# A minibinder for the B3-like domain of an NgoFVII-type protein

Our target was a Bacillaceae protein containing the C-terminal B3-like DNA-binding domain of the type II restriction endonuclease NgoFVII.

Here is the target sequence: MPRSGQYFDVELKRAHLNWGTEGASRSVYRRNEYEVYIPISMDNARRYTIRPGELFHCTSADGFFHGPLKATGSQGKLLEYGKNFHKEGDLRALGYWLKDRHNAREGDIVRVEFTGENSILLQFLRA

And here is the starting minibinder, 65 residues long: MTEREKLEKYREYLRRNYESTAASFQRFIAEAPDNPRSIRSTEAYLRALAELREQIASVERELAQ

Co-folded model of the target and the binder:
């Protein structure tokens, strides 16, 4: 499916907002509370052919967050799709945007909009 | 927190993001395969670094007033 002009919405859940402190792979010691991810559903990863390791130019609509945004992890029968979005090189950058800039809570929405084949605009939508 | 203190915190966030992006780019350049996906990734890094540098400069100008 073509990307440009299309978007999908991600409802933020406790696991997403607390990934750094409550994630399945967290260390024995408390990790950084700003480590947050935006999940990519299997349907959307397939629909938009989002590949593991793929990098996107990315900004947020409010101008706070800057990419690149990276599709990390893998999912799918052949592990051919990316699983989560993070800021390349800094696992905390999304957390500062969501938590400090927006005080994001469970139920709030992140809109992932493709502004080109390799470009994403993120928008925070308070529920 | 004062407006100036918020802006200073944001400047430090931007600087850290610039540094981490630049470091990731250096690693990518050292190891990237020569293919179209690597070209698109290079473009994403360069756009991000340019945008961060411009935003940092904007914030620094505001703090200087």
């Amino acid at each position: 499916m073509p990307r440009s002009g299309q978007y999908f919405d991600v409802e933020l859940k406790r696991a997403h907002l607390n990934w750094g402190t409550e994630g399945a792979s967290r260390s024995v010691y408390r990790r950084n509370e700003y480590e947050v991810y935006i999940p990519i559903s299997m349907d959307n990863a397939r629909r938009y052919t989002i590949r593991p390791g793929e990098l996107f130019h990315c900004t947020s609509a409010d101008g706070f967050f800057h990419g690149p945004l990276k599709a990390t992890g893998s999912q799918g029968k052949l592990l051919e799709y990316g699983k989560n979005f993070h800021k390349e090189g800094d696992l905390r950058a999304l957390g500062y945007w969501l938590k400090d800039r927006h005080n994001a809570r469970e139920g709030d929405i992140v809109r992932v909009e493709f502004t080109g084949e390799n470009s994403i605009l993120l928008q925070f939508l308070r529920a | 927190m004062t407006e100036r203190e918020k802006l200073e915190k944001y400047r430090e966030y931007l600087r850290r993001n610039y540094e981490s992006t630049a470091a990731s780019f250096q690693r990518f350049i050292a190891e990237a395969p020569d293919n179209p996906r690597s070209i698109r990734s290079t473009e994403a890094y360069l756009r991000a670094l340019a945008e961060l540098r411009e935003q940092i400069a904007s914030v620094e100008r505001e703090l200087a007033q």

Two binder helices covered a site built largely from loops and strands. Helix 1 reached the target's F64, its K87 and E88, and a helical stretch from R92 to D100. Helix 2 lay across the target's strand residues L55 and H57 and the loop carrying H66 and P68.

All structures and binding effects described here were predicted by a model, and none should be taken as an experimental result. Each mutant carried one change and was compared with the baseline, meaning the best design up to that point.

## Around the target's K87, E88 and H57

We began with T21P, which was expected to hurt binding severely. The binder's T21, in helix 1, had formed a hydrogen bond with the target's K87, and with proline there the model could no longer place the binder reliably. Proline has no hydroxyl to offer and interrupts a helix's backbone hydrogen bonding, so either effect could have been responsible.

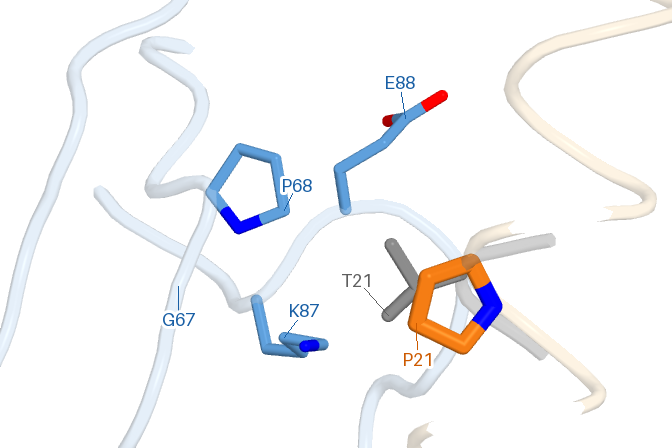
T21P is overlaid on the earlier design's pose near target G67, P68, K87 and E88, with the old side chain gray, the new one orange and target residues blue. Here and below, any dashes link polar atoms that lie close in one sampled model; a bond that most other predictions lack is treated as absent in the text.

Over on helix 2, E51R was also expected to hurt a great deal. The glutamate had rested against the target's H57 and hydrogen-bonded to it, whereas the mutant had no dependable binding arrangement. Arginine reverses the charge and puts a longer hydrogen-bond donor where an acceptor had been, which probably suited the histidine poorly.

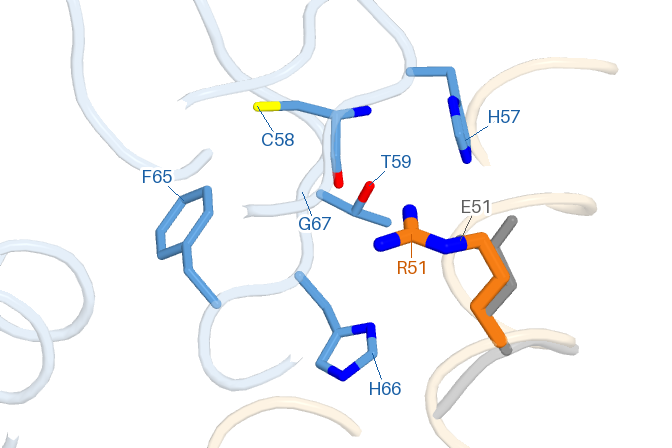
E51R is superimposed on the earlier design's pose, beside target H57, T59 and H66.

With S24I, the expected harm was again large. The small serine on helix 1 had sat against the target's E88, and its replacement left the docking uncertain. A branched hydrocarbon may have been too bulky, or too nonpolar, for a spot beside a carboxylate.

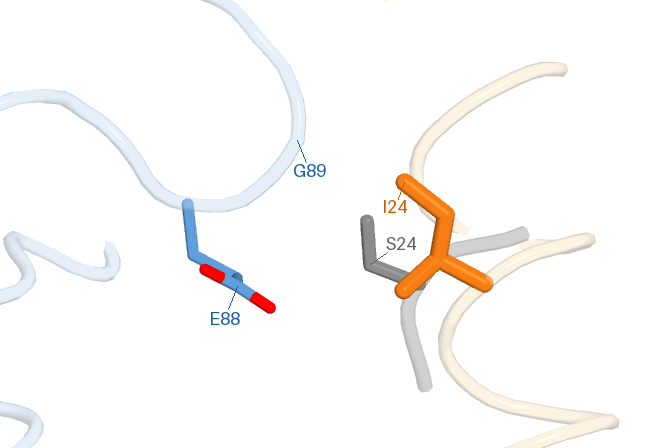
S24I is shown with target E88 and G89.

Next came R47Y, a change expected to hurt badly. The binder's R47 had leaned on the target's H57 from helix 2, but no convincing complex emerged with tyrosine. Perhaps the flexible arginine could settle along the histidine in a way that a rigid ring could not.

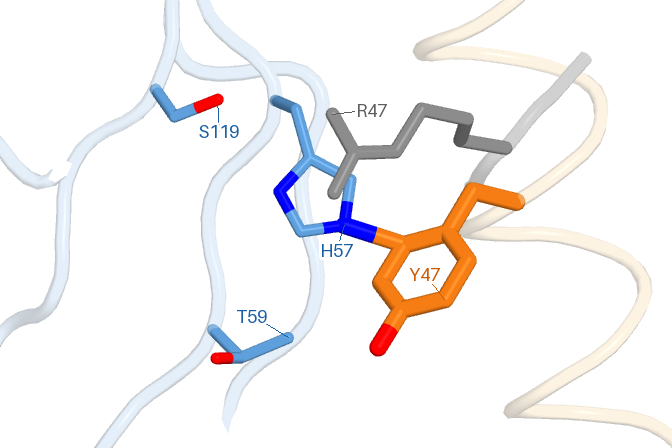
R47Y appears alongside target H57, T59 and S119.

## The rim and the target's loops

R15K was expected to help, and it became the new baseline. Neither arginine nor lysine at this helix 1 position kept up any contact with the target, and the positive charge was unchanged. Elsewhere, the binder's A44 came to rest against the target's H57. That was on the other helix, however, and the contacts did not explain how the change led to the gain.

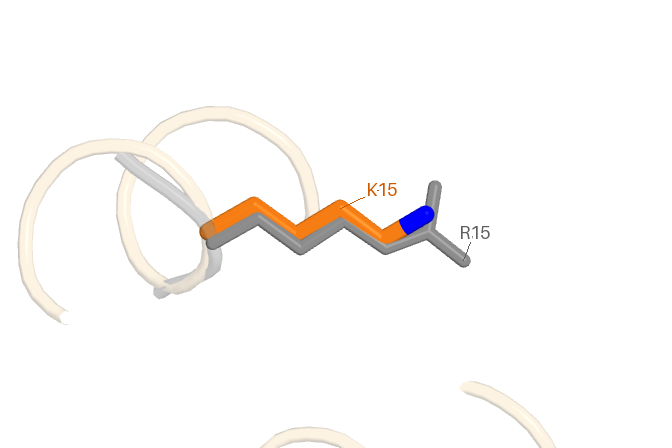
R15K is shown with no target residue near enough to draw.

On that background, R40V was expected to hurt substantially. From helix 2, the arginine had lain against the target's loop residue N118 and made a hydrogen bond to it. With valine the binder's placement became unreliable, plausibly because a short, nonpolar side chain could supply neither the reach nor the bond.

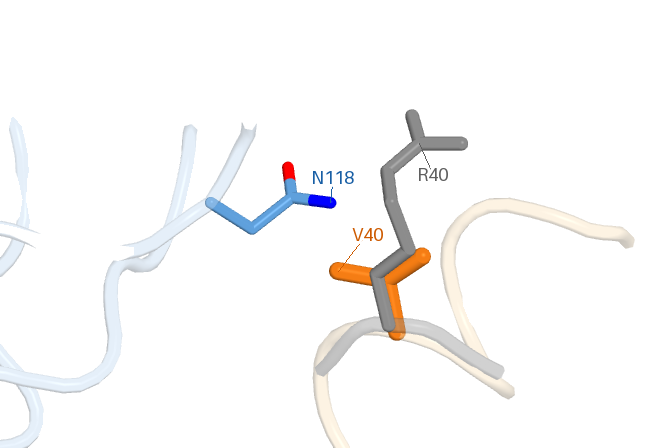
R40V is seen next to target N118.

Back on helix 1, T21Q was expected to do serious harm. Where threonine had bonded to the target's K87, the glutamine mutant gave no trustworthy complex. Glutamine is comfortable in helices and can form hydrogen bonds, so helix disruption could not account for both this result and the proline one. Together they suggested that the position needed threonine's compact shape and closely held hydroxyl.

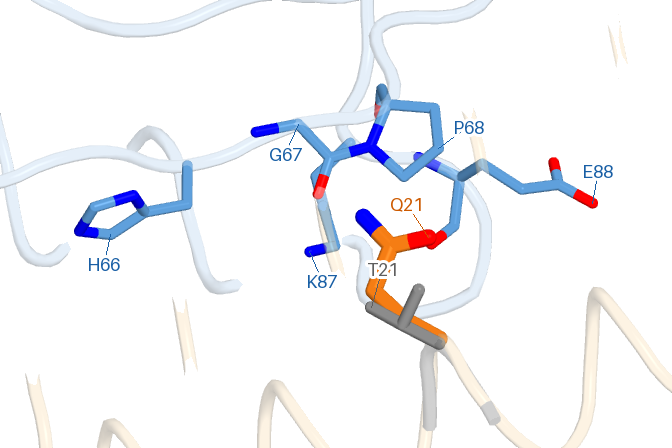
T21Q is laid over the earlier design's pose, near target H66, P68, K87 and E88.

Y10T, too, was expected to hurt greatly. In the baseline, this helix 1 tyrosine pressed against the target's F64 and hydrogen-bonded to its backbone. The model found no secure position for the mutant. Threonine retains a hydroxyl, but it was presumably too short to deliver it, and it had no ring to set against the phenylalanine.

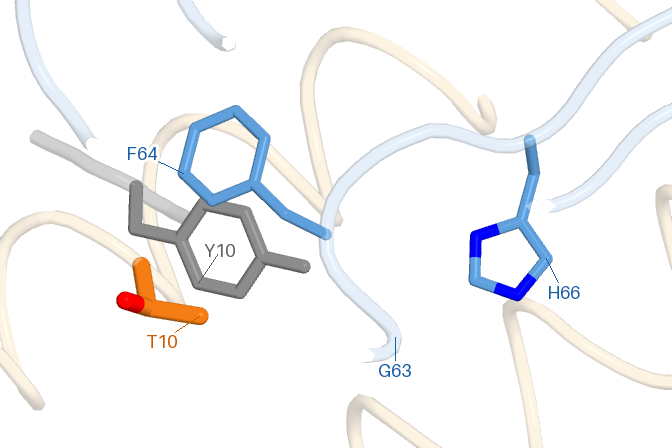
Y10T is pictured with target G63, F64 and H66.

Then came L46E, which was expected to hurt sharply. The leucine had made no lasting contact with the target, yet with glutamate the binding mode was unresolved, so the contacts offered no explanation. One possibility was that the added negative charge disturbed helix 2 or its fit with the rest of the binder.

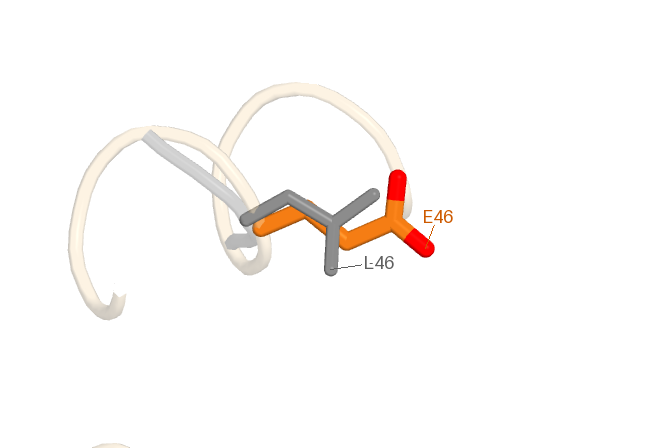
L46E is shown without target residues, as none lies close enough to draw.

## The target's H57 and the loop from G63 to P68

For E51L, we again had a change expected to hurt severely. The glutamate's hydrogen bond to the target's H57 was impossible for leucine, and the binder could not be docked with any certainty. Taken with the arginine mutant, this suggested that simply occupying the space beside the histidine was insufficient, and that the carboxylate mattered.

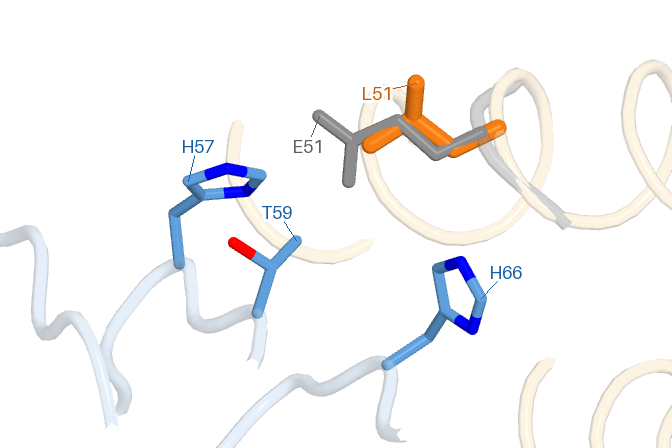
E51L is drawn beside target H57, T59 and H66.

Y10Q was likewise expected to hurt by a wide margin. Glutamine reaches farther than threonine and can donate a hydrogen bond, but it too left the complex poorly defined. Both replacements lacked the aromatic ring, which probably served to cover the target's F64 while holding the hydroxyl toward its backbone.

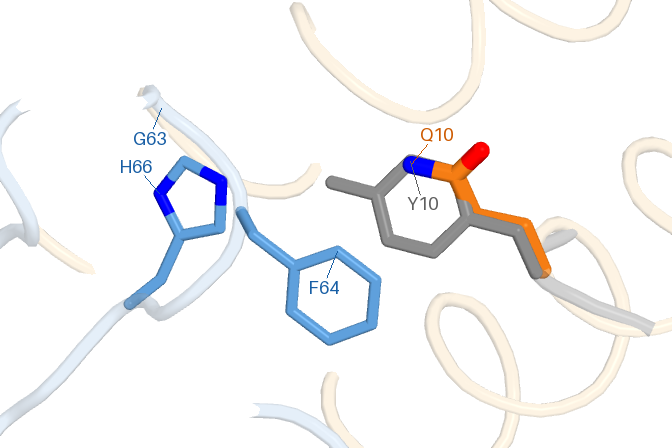
Y10Q is mapped onto the earlier design's pose, with target G63, F64 and H66.

The expected damage from A48E was also heavy. The alanine's methyl group had fitted against the target's P68, and the glutamate mutant had no reliable fit. Helix 2 apparently ran too close to the target here to accommodate a long side chain, especially one whose charge would be costly to bury.

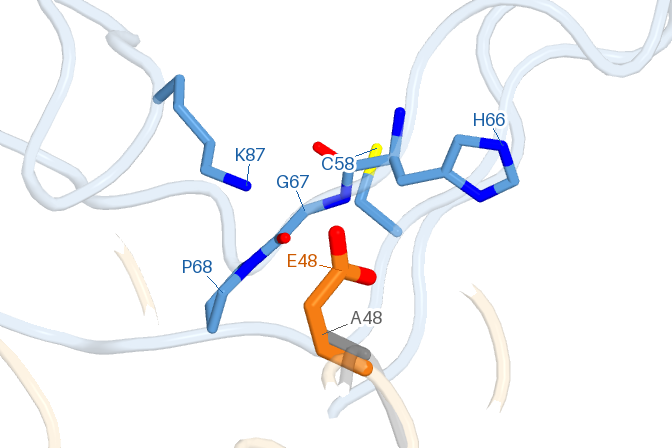
A48E is set on the earlier design's pose, among target H66, G67, P68 and K87.

## The target's L55 strand and G89 loop

S41N was expected to help, and it joined R15K in the baseline. Serine at this helix 2 position had touched the target's L55, and asparagine did the same, while the binder's R40 lost its close packing with the target's N118. The somewhat larger amide may have covered the leucine better, although the contacts showed no clear reason for the improvement.

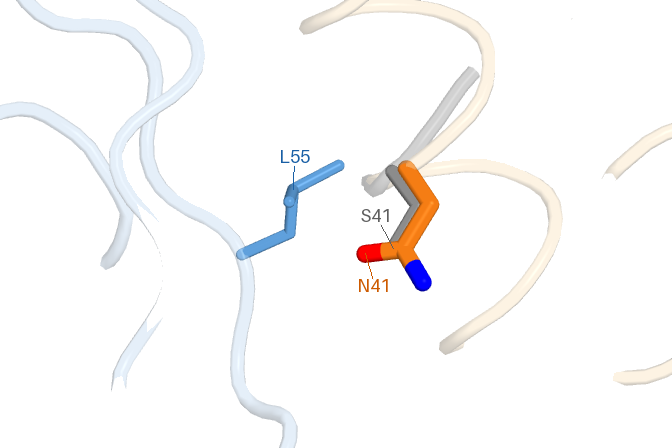
S41N is displayed next to target L55.

S20K followed, and was expected to hurt markedly. The serine on helix 1 had only grazed the target's G89 and D90, yet lysine left the model unsure where the binder belonged. You might think a positive charge would suit a neighboring aspartate, but the result suggested too little room for so long a side chain.

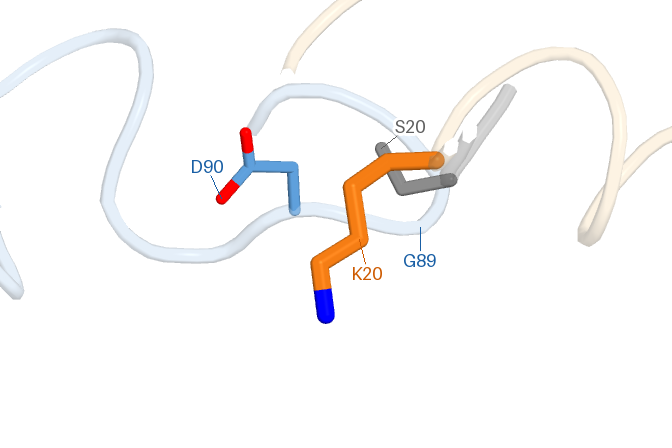
S20K is viewed with target G89 and D90.

The next change, A44I, was expected to help and was carried forward. Alanine had only brushed the target's L55, F56, H57 and P68, whereas isoleucine nestled against all of them. The larger hydrophobic side chain seemed to fill a space between strand and loop that a methyl group had left mostly empty.

Contacts shifted on helix 1 as well. The binder's Y13 gained a hydrogen bond to the backbone of the target's A93, and the binder's N17 and S20 gained hydrogen bonds to the target's K87, the former a backbone bond. Meanwhile the binder's R16 lost its hydrogen bond to the target's Y96. Some of the benefit may therefore have come from better seating of the whole binder.

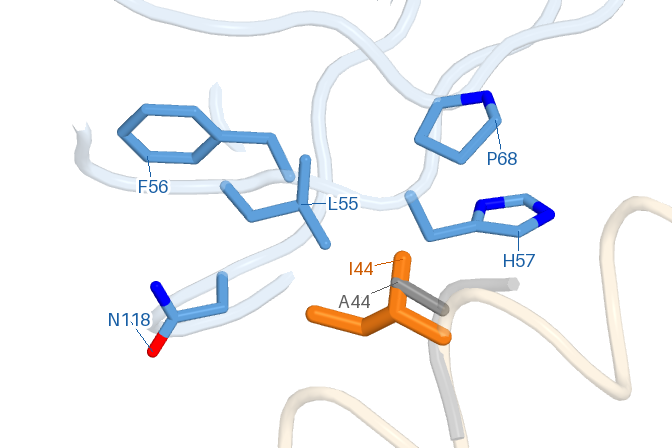
A44I is shown among target L55, F56, H57, P68 and N118.

## The target's P68 and H57, and binder positions beyond the site

Against a baseline that now held R15K/S41N/A44I, A48S was expected neither to help nor to hurt, so alanine stayed. Serine preserved the contact with the target's P68 and also met G67. Set beside the glutamate result, this suggested that small size was the main requirement, and that a little polarity was acceptable.

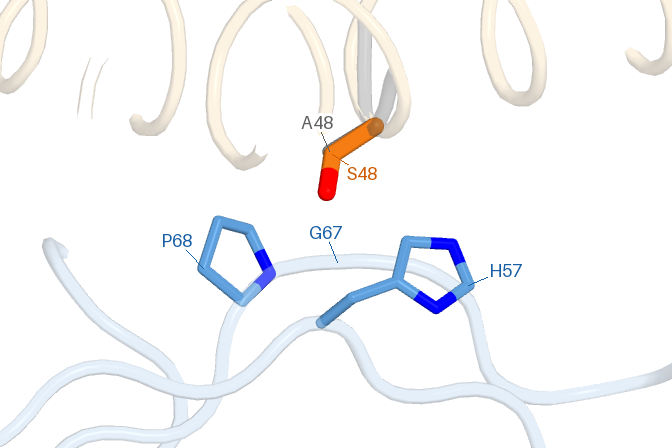
A48S appears with target H57, G67 and P68.

E51D was expected to make little difference, and it was not adopted. The shorter aspartate no longer lay against the target's H57, but it kept the hydrogen bond. That fitted the idea that arginine and leucine had failed for lack of a carboxylate, although those mutants were made on earlier baselines.

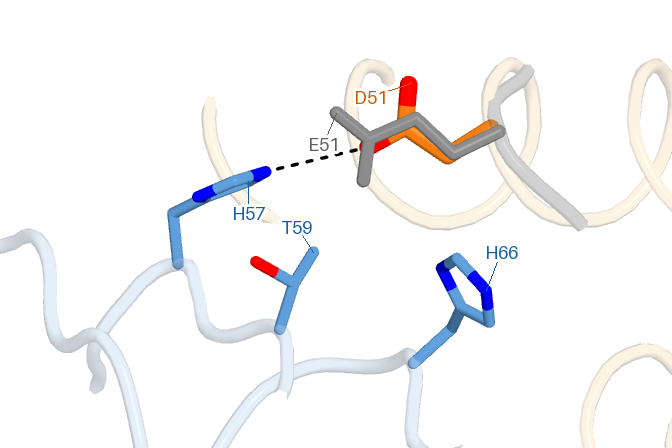
E51D is pictured near target H57, T59 and H66.

Predicted binding was essentially unchanged by E12A, and the baseline kept its glutamate. Neither side chain at this helix 1 position engaged the target consistently, so the negative charge there appeared dispensable.

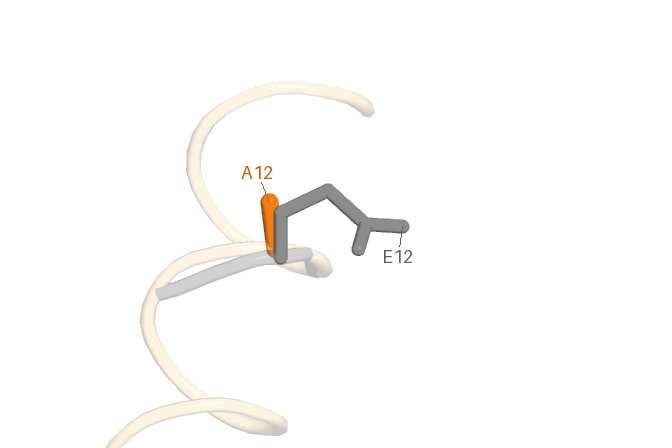
E12A is shown with no target residue within drawing range.

L46R was expected to leave binding about where it was, and leucine was retained. Like leucine, arginine had no persistent contact with the target, though the binder's Q55 lost its contact with the target's H66. The position evidently did not require a hydrophobic residue in this design. The earlier harm from glutamate might have reflected the sign of its charge, or a less forgiving baseline.

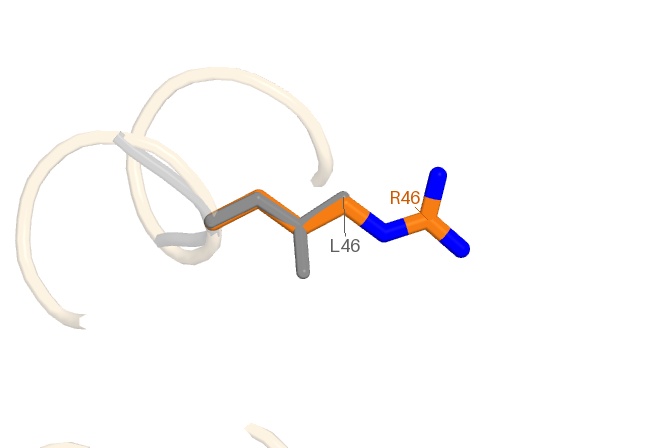
L46R is seen in close-up, with the target too distant to be drawn.

## The whole interface

The best design overall was R15K/S41N/A44I. Together these changes were expected to help greatly relative to the start, and the interface was modelled with confidence.

Here is its sequence: MTEREKLEKYREYLKRNYESTAASFQRFIAEAPDNPRSIRNTEIYLRALAELREQIASVERELAQ

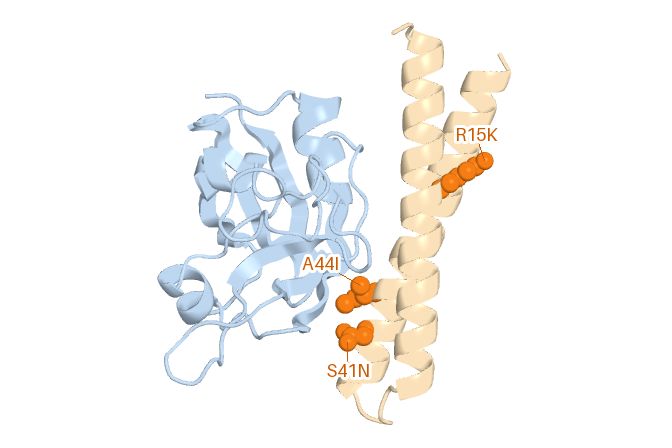
The whole final complex is shown with the target pale blue, the binder pale orange and the side chains that differ from the start as orange spheres.

So what did this target want from a binder? On helix 1, the predictions favored tyrosine at position 10, against the target's F64 and bonded to the backbone of G63 and F64. They also favored small hydroxyl-bearing residues, S20, T21 and S24, facing the target's K87, E88 and G89. The binder's Y13 lay against the target's F64, A93 and Y96, and its K9 formed a salt bridge with the target's D100, though neither position was varied.

On helix 2, the predictions favored a branched hydrophobic isoleucine at 44 for the target's L55, F56, H57 and P68, with asparagine at 41 beside L55. The binder's Y45, also never varied, spanned the target's L55, P68 and E88. Arginine was preferred at 40 for the target's N118, while the target's H57 was best served by arginine at 47 and a carboxylate of either length at 51. Position 48 called for something small, alanine or serine. Away from the contact surface, lysine was preferred to arginine at 15.

The predictions argued against removing the ring at 10, putting proline at 21, or enlarging 20, 21 or 24. They also disfavored valine at 40, tyrosine at 47, glutamate at 46 or 48, and losing the acid at 51. Added bulk was expected to help only at 41 and 44, where the binder faced the target's L55 and its neighbors.